The target is ADP-ribose pyrophosphatase from Actinomycetes.

Target sequence: MTYVDPALWYEQLATFYGAASGLITDPAGRILMVKPNYRDGWSLPGGVLEHDERPEVGCAREVLEEVGLAVRPGRLLVLDWVPAGDGRPRPFASFLFDCGTVAAGTPIRLQIEELDEYRFVEPAEADGLFPAWATGRLAAALAARRDGGTVYLPMFRS

Starting nanobody, numbered sequentially along the chain: QVQLQESGGGLVQPGGSLRLSCAASGFIFSISWMYWVRQAPEKGLEWVSTINGDGDSTYYADSVKGRFTVSRDNAKNTLYLQMNSLKPEDAAQYYCAKFKYFEFGPPIMYRGQGTQVTVSS

Predicted complex (target, then binder):
């Protein structure tokens, strides 16, 4: 008889890291983007999940911390599978939520110790601001918001 | 600017107790996950405990479970570590910390100067 304690074989299961970010637009459809001070390229407000944290909860926490907005994340627009590499020992599952539209003139309180700048960026220009490993994520998110679905990447990356 | 200041360290005998405090400012404390880490002489940093923003989820290293309790008072922007049944192995410089992790690139660690805990008979 071979019984194995569940705790022992859970340690052997494949694992990955989680991250969450939010698509936030203004009434003109421009996308809220932030510029991290620690690397090239821009990103959507967001970050890596904490222990046992649900992705939508982490999204709201990071958005509030980074840009001072209390959002209620809605539908999952993109799940992006980012393979291990470049110093990361495990893959990331990156969750991108619809965080809606903020009113014109809404104050942005930037977390200046991590971020150099924020900008509401025209969709046509926004994708080119991302680092190479995130290419296509925003386009997928905009398509998902428009069409009512969720996009799994990299399978549907153009 | 993130500022963290630890206090409450000192000399205790084995089996004794200490309560560490960490005053926090420059960020939204009440939503931030907070950490206790420690560094013994000639050793690397060791994770001790984590607490979520509301204080209703707590996590501990195996070496301290059942002896240490992390807590927070969000009205006072203060993080605490109650240390009971102290052992010589617990002697270290203790830091409260806040981390920011990224999909790409090294994490940012914010910490204070630390507070020394010494355990000797």
């Amino acid at each position: 008889m071979t019984y194995v304690d569940p705790a022992l074989w859970y340690e052997q299961l494949a694992t990955f890291y989680g991250a969450a970010s939010g698509l936030i637009t203004d009434p003109a459809g421009r996308i809220l983007m932030v510029k991290p001070n620690y690397r090239d390229g821009w990103s959507l407000p967001g970050g890596v999940l904490e222990h046992d944290e649900r992705p939508e909860v982490g999204c709201a926490r990071e958005v509030l911390e980074e840009v001072g907005l209390a959002v209620r994340p809605g539908r999952l627009l993109v799940l992006d599978w980012v393979p291990a590499g470049d110093g990361r020992p495990r893959p990331f599952a990156s969750f991108l939520f619809d965080c809606g539209t903020v009113a014109a003139g809404t104050p942005i309180r930037l977390q200046i110790e991590e971020l150099d700048e924020y900008r509401f960026v025209e969709p046509a220009e926004a994708d080119g601001l991302f680092p190479a490993w995130a290419t296509g994520r925003l386009a997928a998110a905009l398509a998902a918001r428009r069409d009512g679905g969720t996009v799994y990447l990299p399978m549907f990356r153009s | 600017q993130v500022q963290l200041q630890e206090s409450g360290g000192g000399l205790v005998q084995p089996g004794g107790s200490l309560r560490l405090s960490c005053a926090a400012s420059g960020f939204i404390f009440s939503i931030s996950w907070m950490y206790w880490v420690r560094q013994a002489p000639e050793k690397g940093l060791e994770w001790v405990s984590t607490i979520n923003g509301d204080g209703d989820s707590t996590y501990y290293a195996d070496s301290v479970k059942g002896r240490f309790t992390v807590s927070r008072d969000n009205a006072k922007n203060t993080l605490y570590l109650q240390m009971n049944s102290l052992k010589p192995e617990d002697a270290a410089q203790y830091y409260c910390a806040k981390f920011k992790y990224f999909e790409f690139g090294p994490p940012i660690m914010y910490r204070g100067q630390g507070t020394q805990v010494t355990v000797s008979s």

All structures and binding outcomes described here are predicted by computation rather than measured in a laboratory.

## Round 1

How does the nanobody fare with I31M+E103T, in CDR1 and CDR3?

Prediction: It ranks worse than the starting design, which is kept. Binder I31 originally rests against target L64 and E65. Binder E103 lies against target A19, F92 and W133, hydrogen-bonds to S94 and forms a salt bridge with R137. Short, neutral threonine may fail to reach these partners, but the variant cannot be placed reliably, and neither mutation can be blamed alone.

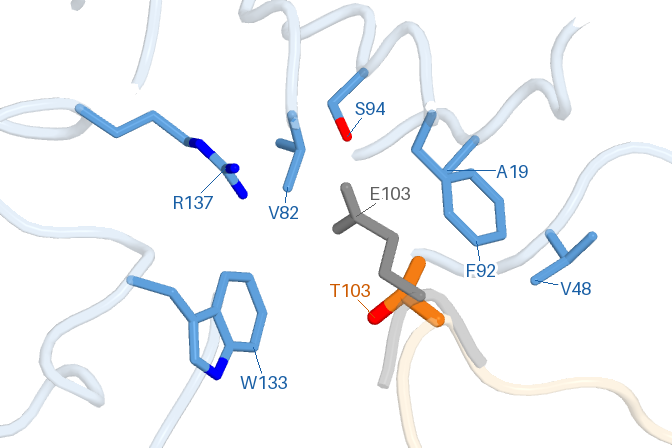
E103T, with the old side chain gray, the new one orange, and target residues including F92, S94, W133 and R137 blue. Throughout, dashed lines are the polar contacts of just the one model drawn; the text counts only contacts that most of the models share.

## Round 2

What does W33R+Y101L, also in CDR1 and CDR3, do?

Prediction: The pair is inferior to the start by the score. Binder W33 contacts target E50 and H51, while binder Y101 covers target V48. Removing both aromatic rings may cost packing, though no dependable model of the new complex confirms this.

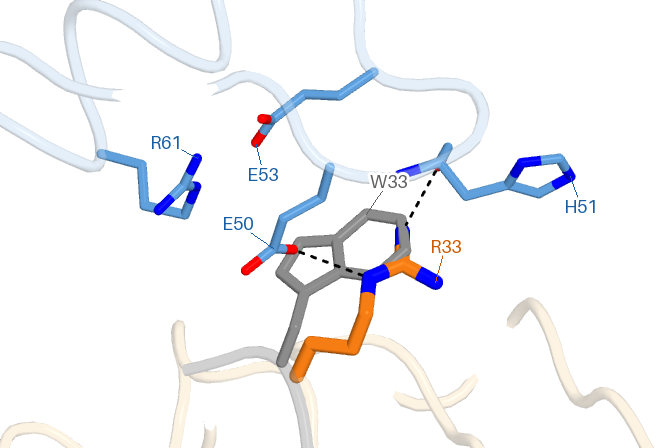
W33R beside target E50, H51, E53 and R61.

## Round 3

Where does Y101E+F104Y, within CDR3, rank?

Prediction: It ranks worse than the start. Glutamate would put a charge beside hydrophobic target V48, and tyrosine adds a hydroxyl where binder F104 meets target D86 and W133. Either could be unfavorable, and the variant's placement is uncertain.

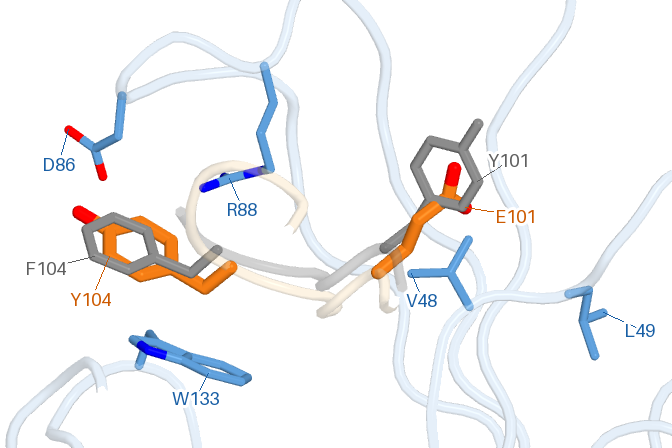
Y101E+F104Y with target V48, D86, R88 and W133.

## Round 4

What follows from Y35H in CDR1?

Prediction: The starting design remains superior by the score. Binder Y35 hydrogen-bonds to target E50, and the shorter histidine may not span that gap. Its own contacts cannot be assigned reliably.

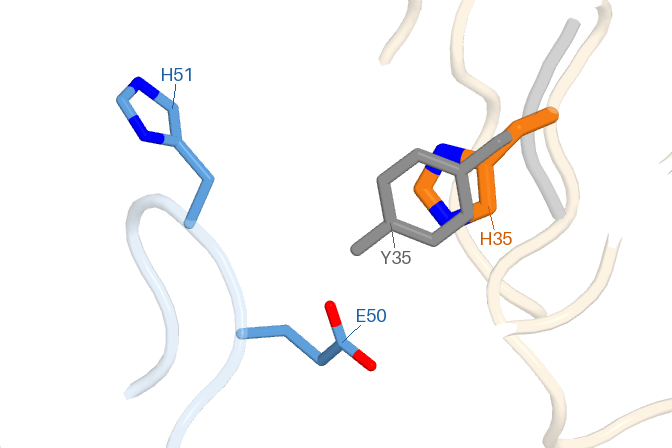
Y35H near target E50 and H51.

## Round 5

How does F102R in CDR3 compare?

Prediction: This mutation ranks worse than the start and yields no trustworthy binding arrangement. Binder F102 sits against target Y38, a contact that probably suits a hydrophobic side chain more than a charged one.

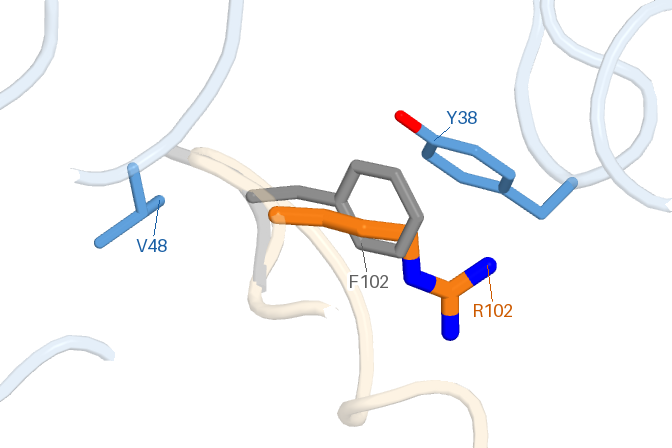
F102R with target Y38 and V48.

## Round 6

What happens with W33Y?

Prediction: It ranks better than the start and becomes the best design so far. Tyrosine preserves packing against target E50 and replaces packing against target H51 with a hydrogen bond to its backbone. The smaller ring and its hydroxyl appear to suit this polar loop. Elsewhere, binder I31 gains contact with target R61, while binder K98 loses its salt bridge to target E65.

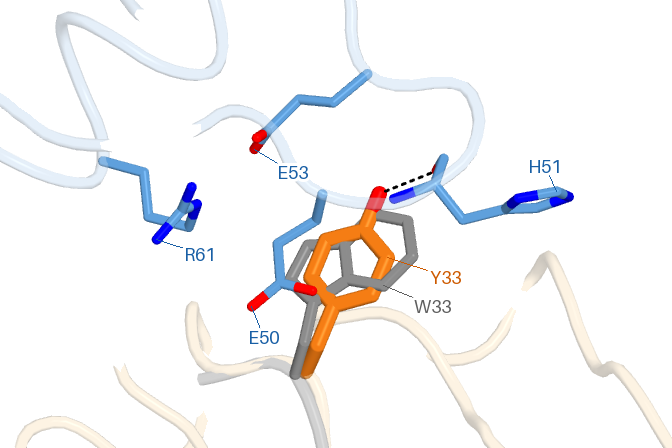
W33Y among target E50, H51, E53 and R61.

## Round 7

What is the effect of adding Y59Q+Y101F, in CDR2 and CDR3?

Prediction: The combination is superior to the W33Y design by the score and is carried forward. Binder Q59 still touches target H51 and hydrogen-bonds to D52, though it no longer packs against D52. Binder F101 keeps the contact with target V48, which needs no hydroxyl. Binder Y33 also gains packing against target E53 and R61, and binder S57 gains a hydrogen bond to target D52. A closer fit around this loop may explain the result, but the two mutations' contributions cannot be separated.

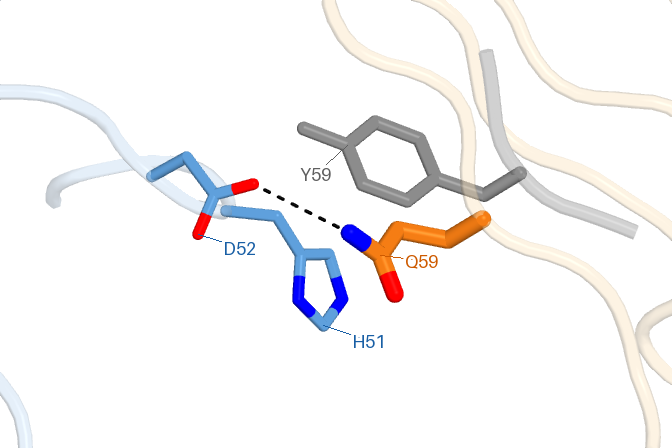
Y59Q beside target H51 and D52.

## Round 8

How does the design respond to S57R in CDR2?

Prediction: It ranks worse than the best design so far. Serine hydrogen-bonds to target D52, whereas arginine only grazes it. Despite the opposite charges, no salt bridge forms, perhaps because arginine is too long for this spacing.

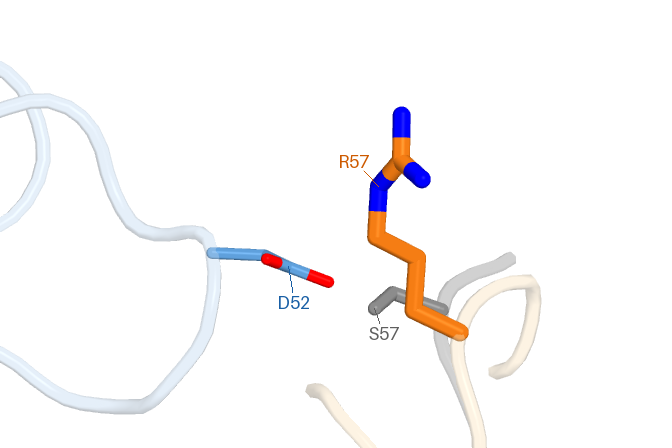
S57R next to target D52.

## Round 9

Where does Y33F leave the design?

Prediction: By the score, it is inferior to the best design so far. Phenylalanine keeps the packing against target E50, E53 and R61 but cannot hydrogen-bond to the H51 backbone. Binder K100 also loses packing against target E62. Since only a hydroxyl is removed, its hydrogen bond probably matters.

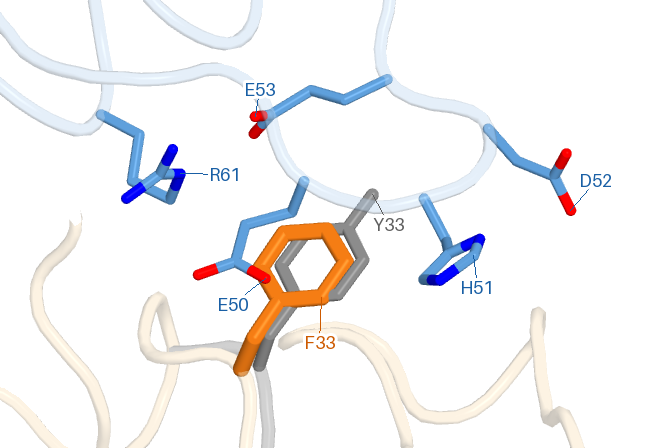
Y33F with target E50, H51, E53 and R61.

## Round 10

What does Y33W do?

Prediction: The variant ranks far worse than the best design so far and has no reliable placement. Tryptophan is bulkier and lacks the hydroxyl that reaches target H51. The starting design accommodates it, however, so these contacts do not fully explain the size of the drop.

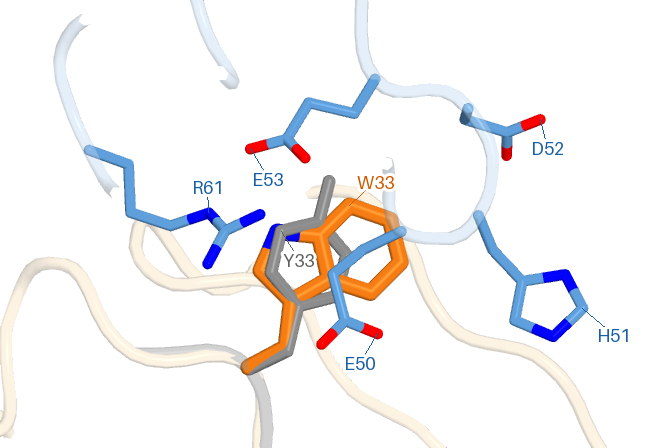
Y33W laid onto the earlier design's pose, near target E50, H51, E53 and R61.

## Round 11

How does Y35F+Q59D fare?

Prediction: The best design so far is far superior by the score. Y35F removes the hydroxyl that bonds to target E50, and Q59D would set a negative charge beside target D52. Both are plausible costs, but the new complex is too uncertain to show either.

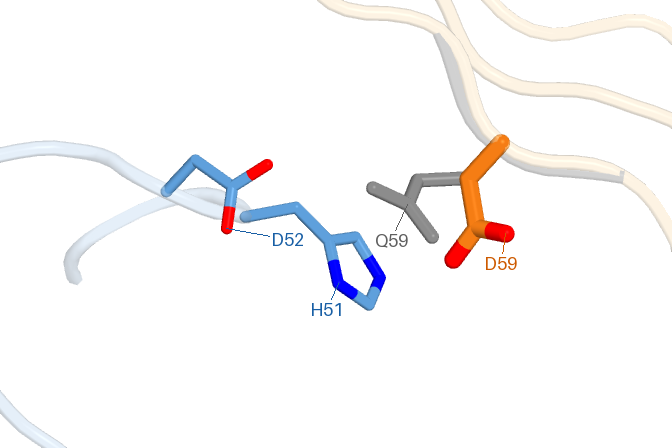
Q59D superimposed on the earlier design's pose, beside target H51 and D52.

## Round 12

What comes of F102L+E103Y in CDR3?

Prediction: The pair ranks better, replacing the round 7 design as the best design so far. Binder L102 maintains contact with target Y38, now joined by binder I108. Binder Y103 retains packing against target A19, F92 and W133, the hydrogen bond to S94 and a bond from its own backbone to R88, but gives up the R137 salt bridge. An aromatic ring may suit this largely hydrophobic pocket better than a carboxylate, although neither mutation is tested alone. Meanwhile, binder K100 gains a hydrogen bond to the target G46 backbone, losing its packing against target E62 and its salt bridge with target E114.

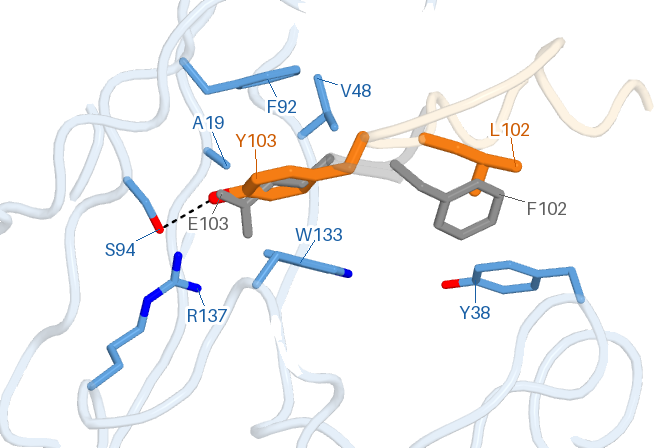
F102L+E103Y among target A19, Y38, F92, S94, W133 and R137.

## Round 13

How does I31L+Y110I, in CDR1 and CDR3, compare?

Prediction: It is far inferior by the score to the best design so far. Binder L31 touches target R61, L64 and E65, just as isoleucine does. Binder I110 still meets target E113 but loses tyrosine's packing and hydrogen bond with E114. That loss is the likelier cause, though it is not isolated. Binder Q1 also loses contact with target E113, while binder K100 regains its salt bridge to target E114.

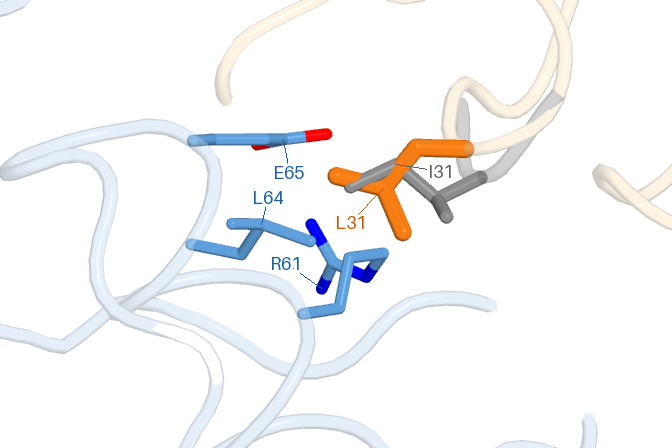
I31L against target R61, L64 and E65.

## Round 14

What is the effect of Y33R?

Prediction: Against the best design so far, it ranks far worse. Arginine forms a salt bridge with target E50 and keeps the bond to the H51 backbone, but loses packing against E53 and R61. Binder Y35 and K100 lose their hydrogen bonds to target E50 and G46 respectively, and binder Q59 loses packing against target H51. These losses seem to outweigh both the new salt bridge and one restored between binder K100 and target E114.

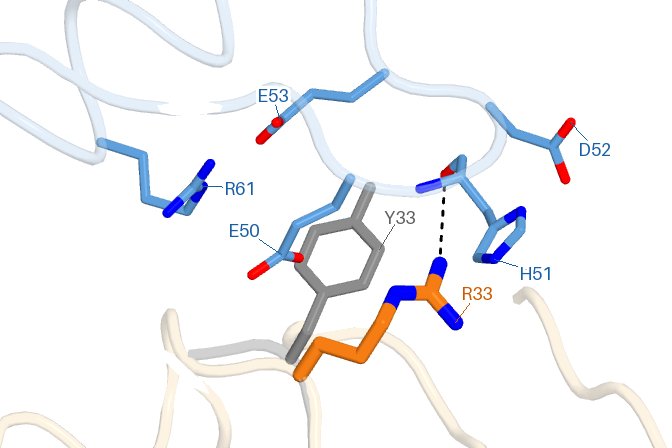
Y33R beside target E50, H51, E53 and R61.

## Round 15

Where does Y33R+Y103E rank?

Prediction: It ranks far worse than the best design so far, with no dependable binding geometry. The pair removes one ring beside target E50 and another from the pocket at target F92 and W133. Y33R alone already causes a large drop, so the share due to glutamate is unclear.

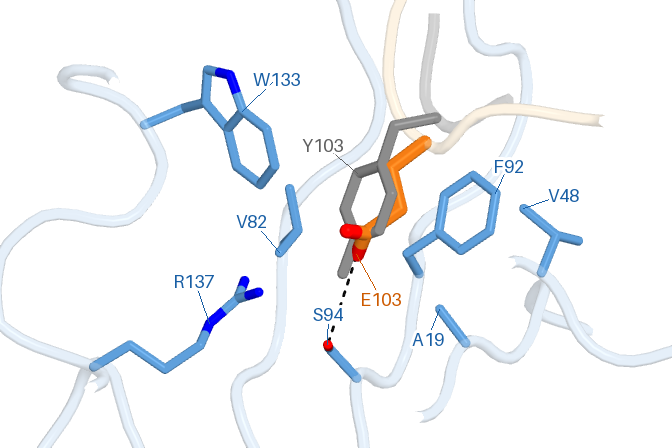
Y103E among target A19, F92, S94, W133 and R137.

## What the predictions favor

The best design overall comes from round 12. It carries W33Y+Y59Q+Y101F+F102L+E103Y, ranks far better than the start and has a confidently predicted interface.

Final sequence: QVQLQESGGGLVQPGGSLRLSCAASGFIFSISYMYWVRQAPEKGLEWVSTINGDGDSTQYADSVKGRFTVSRDNAKNTLYLQMNSLKPEDAAQYYCAKFKFLYFGPPIMYRGQGTQVTVSS

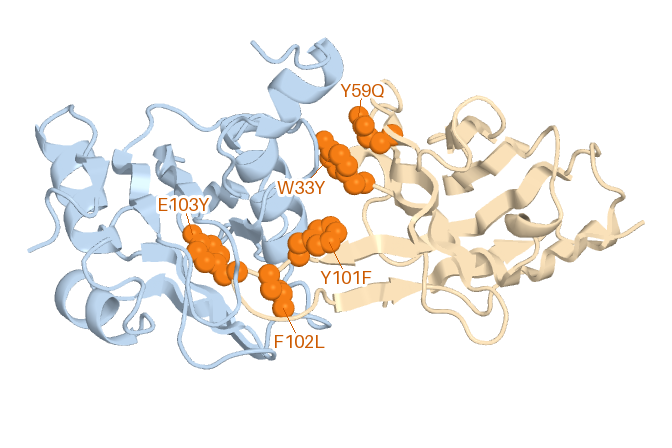
The final complex, with the target pale blue, the binder pale orange and side chains that differ from the start as orange spheres.

Along target residues E50 to E53, the predictions favor neutral hydrogen-bonding side chains on the binder. The clearest case is Y33, which outranks phenylalanine, tryptophan and arginine, apparently by combining ring packing with a bond to the target backbone. Single mutations also support keeping binder Y35 and S57, while Q59 is supported as part of a pair.

In CDR3, the predictions favor hydrophobic and aromatic side chains: F101 on target V48, L102 on target Y38, Y103 in the target pocket of A19, F92 and W133, and F104 on target R88 and W133. Most of this evidence comes from paired mutations. Binder Y110 hydrogen-bonds to target E114, and aliphatic I28 and I31 cover target L64. Binder K100, never mutated, supplies a positive charge for target E62 and E66.

The predictions disfavor arginine at binder positions 33, 57 and 102 and, less certainly, acidic residues at 59 and 101 or loss of tyrosine at 110. Although much of this site is acidic, preserving packing and hydrogen bonds appears to matter more than adding positive charge.